The target is a virion structural protein, or possibly one domain of it.

Target sequence: MAVGPYVTRATQMVDGGLALPAYDYVSNTYTGTNLTQSVYKLGGASGTTVATATMTYDSNDNLLTLTLE

Starting nanobody, numbered sequentially along the chain: EVQLLESGGGLVQAGDSLRLSCAASGRTLGIVVTGWFRQAPGKEREFVAAILNLLGITYYADSVKGRFTISRDNAKNTVYLQMNSLKPEDTAIYYCAAAREFSYEEFLNRGLADYWGQGTQVTVSS

Computed backbone of the complex, before any changes:
């Protein structure tokens, strides 16, 4: 049973291309309106995590850091 | 490791446009920010523009806002700087820079990056 890639949430983000391995699913976590974590997977929602991006923001909601592991 | 190759520089007249390219090669997985800095003779290197590869968020120095646009082509591992309405004060060597972690303070304010290109000259005559 295959559900197509979870692309609808990812299509609103400009993909980094250079930074990421192949993936077909993204799980996003927000704090308020700020995106604070994106988990990228290959093999859908139950697939293997291939990257995790973590973001922090200043008090004006400007991005301070982005790390990828 | 990672090599950054700038191209597209040249001699133009005030009001003209140029597009710079920064082609990345090597182990480019994990690069999260790419940007442009410039250095005019006798001056300190200054930030021009940056783009976050994952989020597509862009940053610009106040002196270039509205005239310069940074963008990327994922298929070619290339970041572009479109420079419109060029002025003589834009004359500088333009350097591409990239980093595996983004910190606004370190990258934009301090110009600290993991990888640097060799630079491409832009000269704007009046």

All structures and binding effects here come from computation, not measurement.

## Trial 1: Position 54

Q: What is the predicted verdict on L54W, in the binder's CDR2?

A: Detrimental. Neither the starting design nor this bulkier variant settles into a reliable pose, so contacts cannot explain the drop. The starting design remains the current lead.

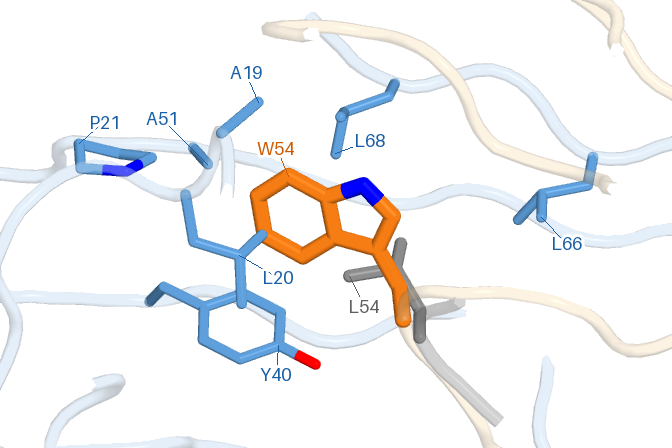
L54W near target A19, L20, L66 and L68, with the old side chain gray, the new one orange and the target's residues blue. Only one of the repeated predictions is pictured each time, with dashes for its possible hydrogen bonds; the text follows the consensus of the predictions, so the two can differ.

## Trial 2: Position 108

Q: Which way does predicted binding move with L108I, in CDR3?

A: Downward. Isoleucine keeps leucine's size but branches closer to the backbone. With no dependable pose for either design, the cause is unclear, and L108 stays.

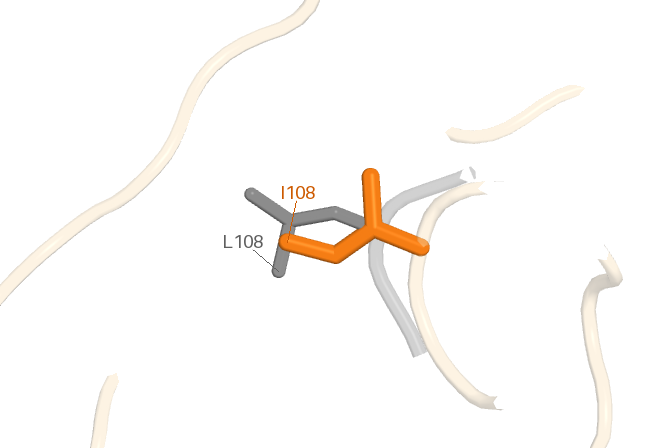
L108I, with no target residue near enough to draw.

## Trial 3: Position 59

Q: Would you say Y59A, in CDR2, pushes predicted affinity up or down?

A: Down. An aromatic ring shrinks to a methyl group, but the binder's placement is uncertain before and after, so no lost contact can be blamed. Y59 stays.

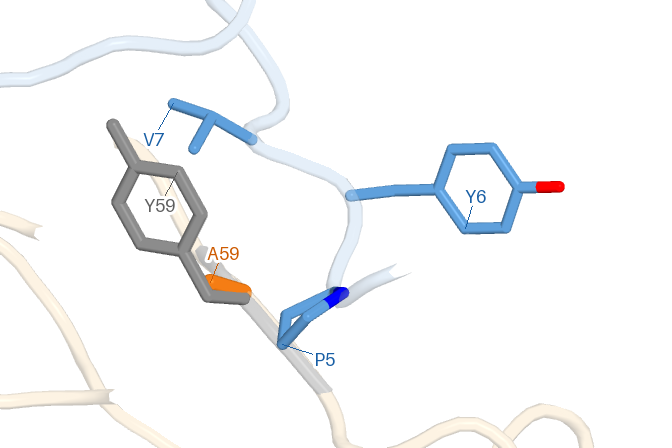
Y59A near target P5, Y6 and V7, with the old binder laid onto the new pose.

## Trial 4: Position 31

Q: Is I31R, in CDR1, predicted to favour binding or disfavour it?

A: It disfavours it. A hydrophobic side chain becomes long and charged, and the binder still finds no convincing pose to interpret. I31 is kept.

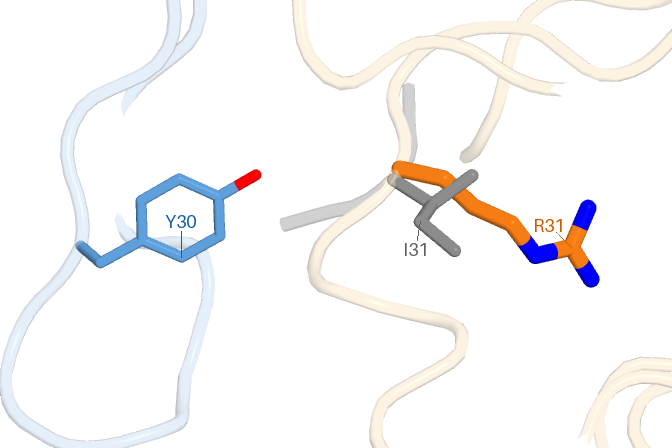
I31R near target Y30, with the old binder laid onto the new pose.

## Trial 5: Position 102

Q: Is F102N, in CDR3, expected to out-bind the current lead?

A: No, it falls short. A small polar amide replaces the aromatic ring. Both poses are too uncertain to show why that hurts, and the starting design still leads.

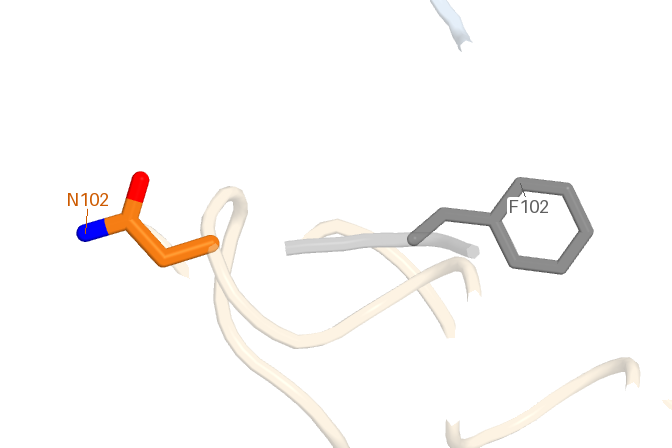
F102N, with no target residue within drawing range.

## Trial 6: Position 29

Q: What is the computed verdict on L29P, in CDR1?

A: Beneficial. A credible pose now appears, with P29 resting lightly against the target loop from G17 to P21. Such light contact seems too little to account for the gain. Proline restricts the backbone, so it may instead hold CDR1 in a shape that suits this loop. The L29P variant becomes the current lead.

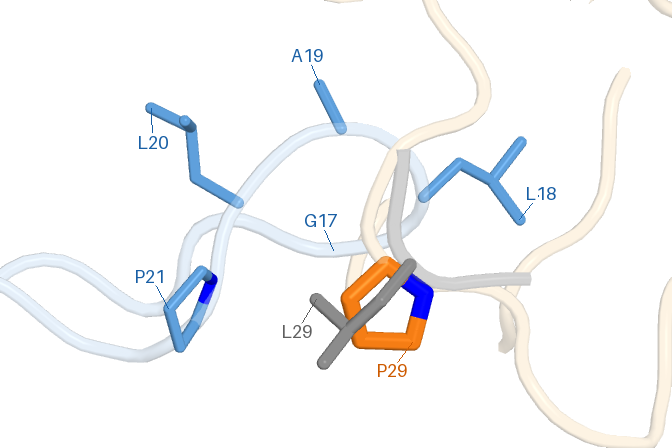
L29P beside target G17, L18, A19, L20 and P21.

## Trial 7: Positions 28, 31, 52 and 102

Q: In which direction do T28P and I31V in CDR1, L52N in CDR2 and F102W in CDR3 together move predicted binding?

A: Sharply downward. In the current lead, T28 and I31 lie against target L18, and L52 against target L63. F102 covers target L63 to L66 and forms a backbone hydrogen bond with L66. The variant has no reliable pose. A larger ring or a new polar group may fit these greasy contacts poorly, but no substitution can be singled out, and none is kept.

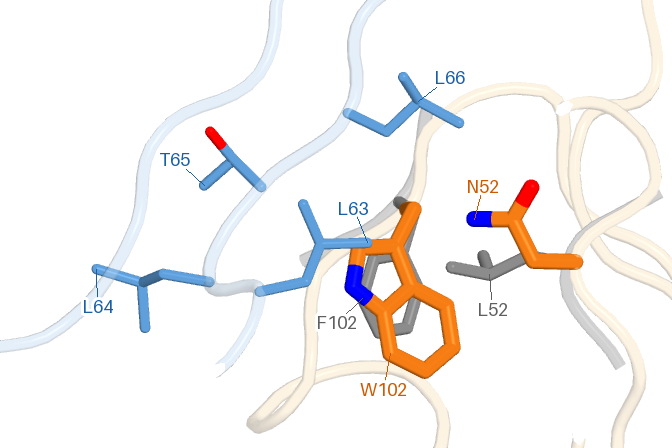
F102W and L52N near target L63, L64, T65 and L66.

## Trial 8: Positions 30, 31, 32 and 103

Q: Do you think G30Q, I31F and V32I in CDR1, with S103Y in CDR3, push modelled affinity up or down?

A: Far down. The current lead's G30 makes backbone hydrogen bonds with target L18 and A19, and I31 does so with L18. V32 sits against target L66 and L68, while S103 grazes L64 and T65. Every replacement is larger, so crowding might explain why the pose is lost, though the culprit is unknown. The set is dropped.

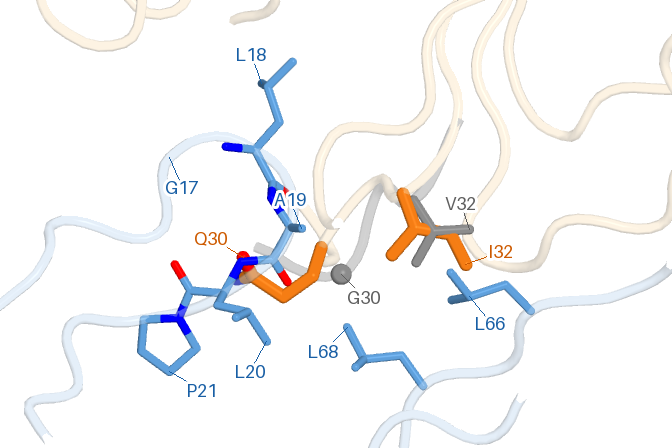
G30Q and V32I laid onto the earlier pose, near target G17 to P21, L66 and L68.

## Trial 9: Positions 31, 54, 101 and 102

Q: Does combining I31Y in CDR1, L54F in CDR2, and E101I and F102G in CDR3 favour or disfavour predicted binding?

A: It strongly disfavours it. In the current lead, L54 nestles against target A19, L20 and L66, and E101 lies on target T67. The variant brings rings to positions 31 and 54 while stripping the ring from 102, and no trustworthy pose remains. Overfilling one area and emptying another could both contribute. The current lead stands.

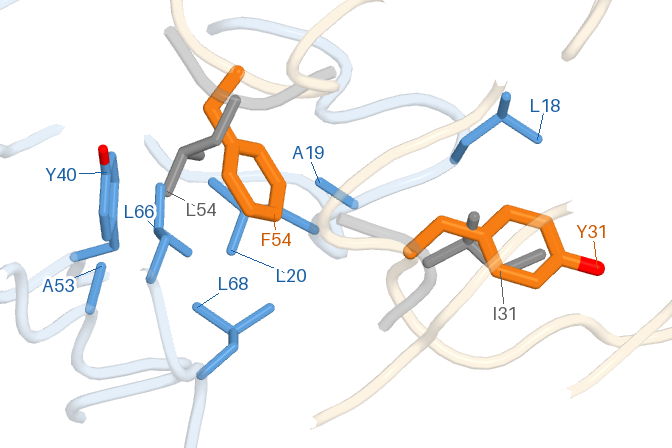
L54F and I31Y laid onto the earlier pose, near target L18, A19, L20, L66 and L68.

## Trial 10: Position 59

Q: Can Y59I, in CDR2, out-bind the current lead in the predictions?

A: No, it falls short. Y59 only brushes target L63, and I59 has no lasting contact. Elsewhere, binder A24, L52 and L55 gain packing on target L18, L66 and M55 respectively, while binder N53, L54 and N74 lose it on L18, L66 and G17. Since alanine also did worse, the tyrosine may help support the binder's own shape. It stays.

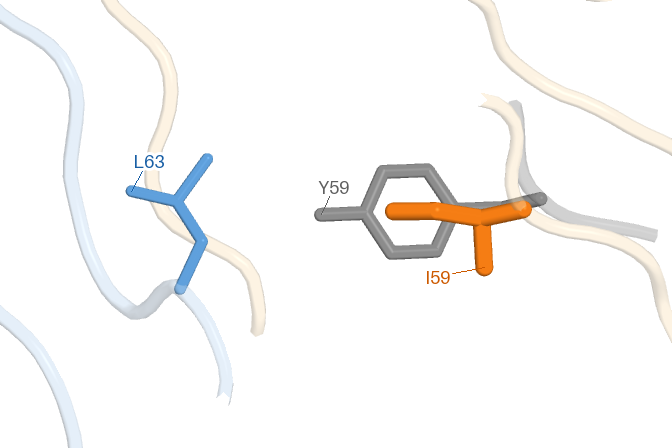
Y59I beside target L63.

## Trial 11: Position 103

Q: What is the modelled verdict on S103T, in CDR3?

A: Severely detrimental. S103 makes only glancing contact with target L64 and T65, yet one added methyl group leaves no dependable pose. The contacts do not explain so large an effect, and the substitution is discarded.

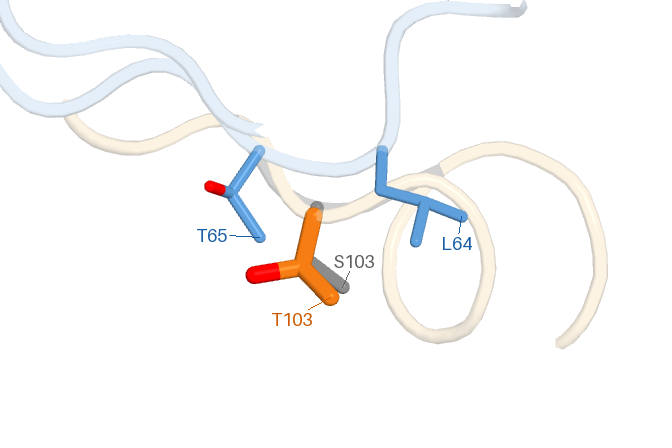
S103T beside target L64 and T65.

## Trial 12: Positions 28, 29, 31 and 102

Q: Which way does computed binding go with T28V, P29L and I31L in CDR1, plus F102R in CDR3?

A: Steeply downward. The variant undoes the helpful proline, alters residues that touch target L18, and puts a charge where F102 meets target L63 to L66. Any of these might account for the loss of a clear pose. None is carried forward.

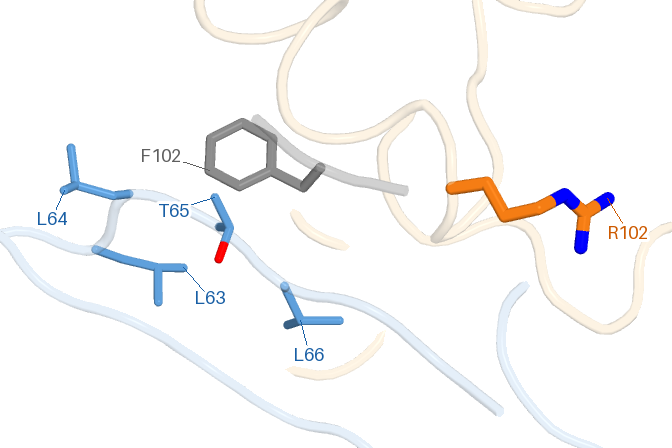
F102R laid onto the earlier pose, near target L63, L64, T65 and L66.

## Trial 13: Positions 53, 54, 103 and 104

Q: In your view, do N53L and L54I in CDR2, with S103L and Y104R in CDR3, push predicted affinity up or down?

A: Up. Binder L53 still meets target L18, now with a matching hydrophobic side chain. I54 keeps target A19 and L20 but trades L66 for L68. L103 packs against target T65, which serine only grazed. R104 retains tyrosine's backbone hydrogen bond to target L64 and adds packing there, a hydrogen bond to the backbone of target L63, and a salt bridge with target D58.

Elsewhere, binder A24 gains packing on target L18 and N77 a hydrogen bond to its backbone, while binder T28, N74 and F102 lose packing on target L18, G17 and L64 respectively. The charge pairing is an attractive explanation, but the credit belongs to the group. All four substitutions enter the current lead.

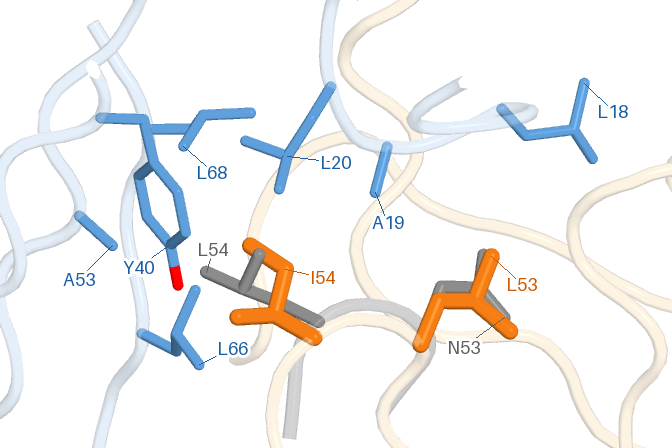
L54I and N53L near target L18, A19, L20, L66 and L68.

## Trial 14: Position 31

Q: Is I31V, in CDR1, expected to favour binding or disfavour it?

A: Neither, it seems. Valine keeps both the backbone hydrogen bond and the packing with target L18, suggesting that isoleucine's extra carbon adds little. The current lead retains I31.

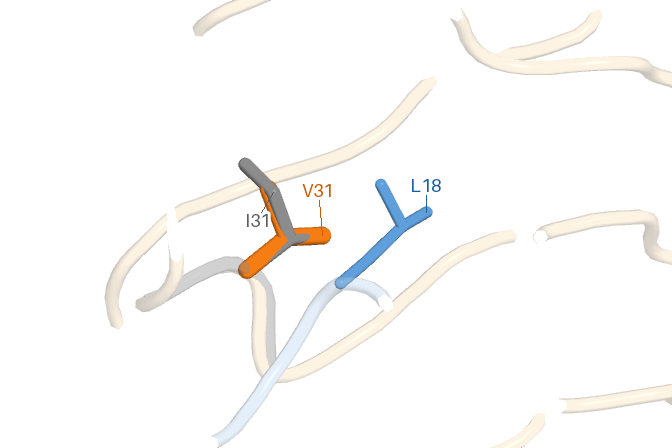
I31V beside target L18.

## Trial 15: Position 102

Q: Is F102S, in CDR3, predicted to out-bind the current lead?

A: No, it falls far short. F102 lies across target L63, T65 and L66, with its backbone bonded to L66. Serine could in principle make that bond, yet no reliable pose survives. This suggests that the ring's hydrophobic bulk helps seat CDR3 on the target strand. F102 stays.

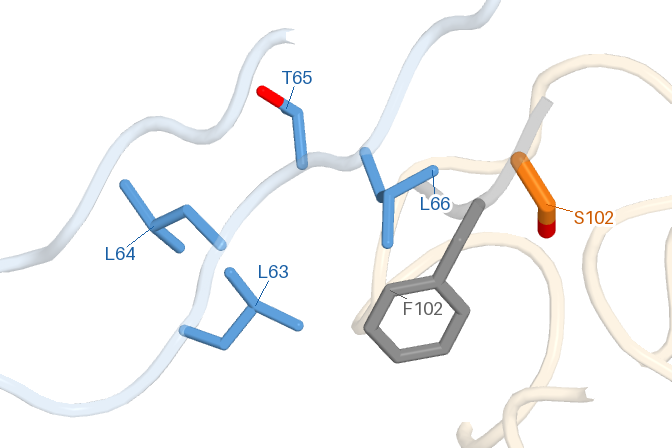
F102S laid onto the earlier pose, near target L63, L64, T65 and L66.

## Trial 16: Position 34

Q: What is the predicted verdict on T34V, in CDR1?

A: Beneficial. Neither threonine nor valine touches the target consistently. Binder I54, however, gains packing on target L66, while N77 loses its hydrogen bond to the backbone of target L18. The effect is probably indirect, with a methyl in place of a hydroxyl perhaps improving packing within the binder. V34 joins the current lead.

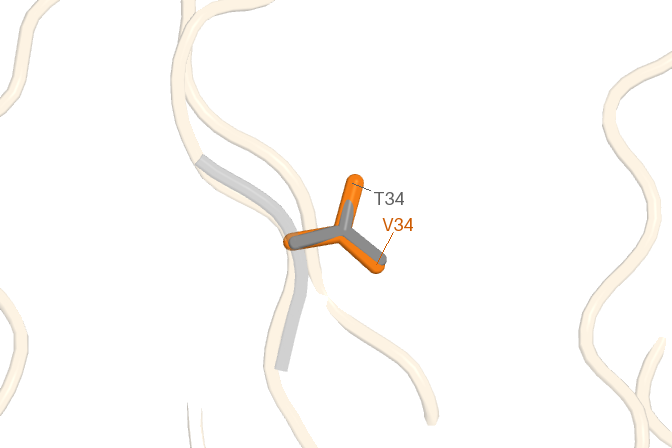
T34V, with no target residue close enough to show.

## Trial 17: Positions 30, 54, 57 and 102

Q: In which direction does modelled binding shift with G30V in CDR1, I54A and I57N in CDR2, and F102K in CDR3?

A: Sharply downward. Valine adds bulk where G30 bonds to the target loop, and alanine shortens a side chain that reaches target A19, L20, L66 and L68. Asparagine replaces I57, which skims target L63, and lysine replaces the F102 ring. The pose is lost, with no way to divide the blame. The current lead is unchanged.

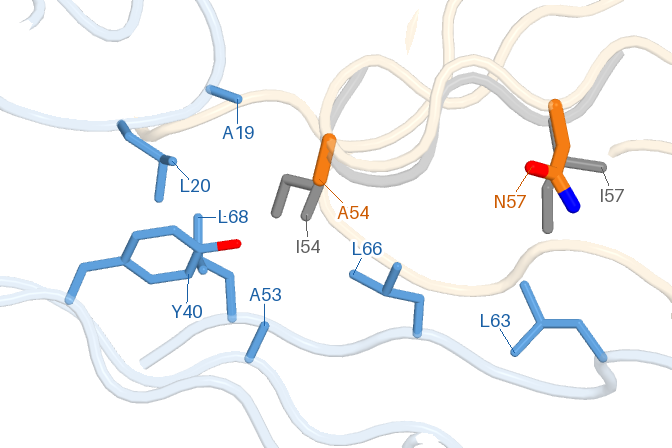
I54A and I57N laid onto the earlier pose, near target A19, L20, L63, L66 and L68.

## Trial 18: Position 54

Q: Would you say I54K, in CDR2, pushes computed affinity up or down?

A: Far down. I54 packs against target A19, L20, L66 and L68, whereas lysine makes only faint contact with target L20 and Y40. A charged group is costly to bury among hydrocarbons, which probably explains the retreat. I54 stays.

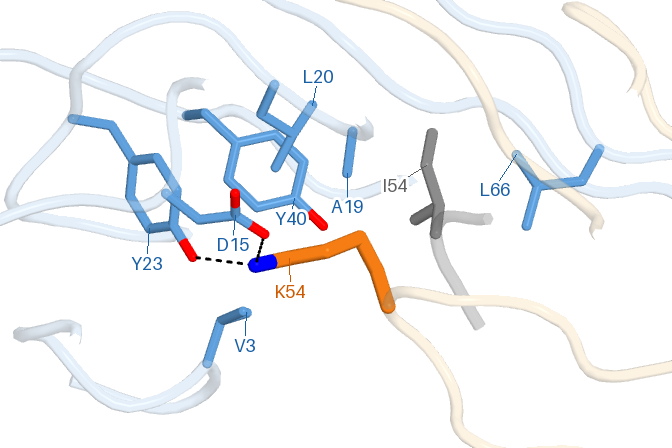
I54K near target A19, L20, Y40 and L66.

## The final design

The best design overall carries L29P, T34V, N53L, L54I, S103L and Y104R. It is predicted to bind far better than the start, with moderate confidence in its modelled interface.

Final sequence: EVQLLESGGGLVQAGDSLRLSCAASGRTPGIVVVGWFRQAPGKEREFVAAILLILGITYYADSVKGRFTISRDNAKNTVYLQMNSLKPEDTAIYYCAAAREFLREEFLNRGLADYWGQGTQVTVSS

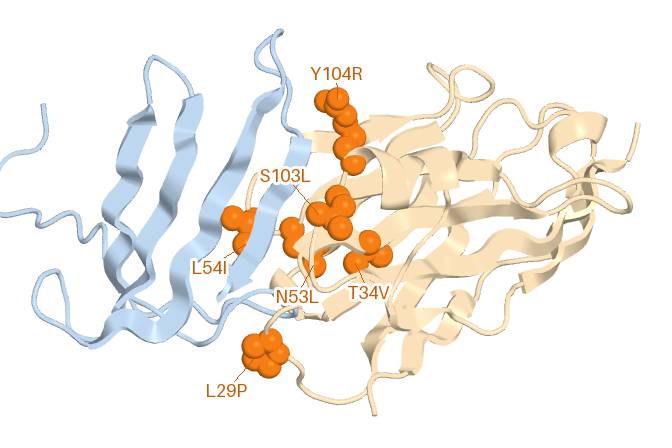
The final complex, with the target pale blue, the binder pale orange and the side chains that differ from the start as orange spheres.

## What this target wants

The predictions favour a binder that grips both the target's G17 to P21 loop and its L63 to L68 stretch, using backbone hydrogen bonds surrounded by hydrophobic packing.

At the loop, they favour proline at binder position 29 and either isoleucine or valine at 31. Binder G30 and I31 supply the backbone bonds, while A24, L53 and N77 also surround target L18. Aliphatic side chains at binder positions 32, 54 and 55 cover target L66, with I54 bridging to the loop.

Along the strand, the predictions favour phenylalanine at binder position 102, flanked by E101 on target T67 and L103 on target T65. Arginine at 104 suits target D58, although it and the changes at 53, 54 and 103 gained only as a set. Behind the interface, V34 and Y59 are preferred.

The predictions argue against lysine at 54, small polar residues at 102 and threonine at 103. Enlarging G30 also looks risky, though it was tried only alongside other substitutions.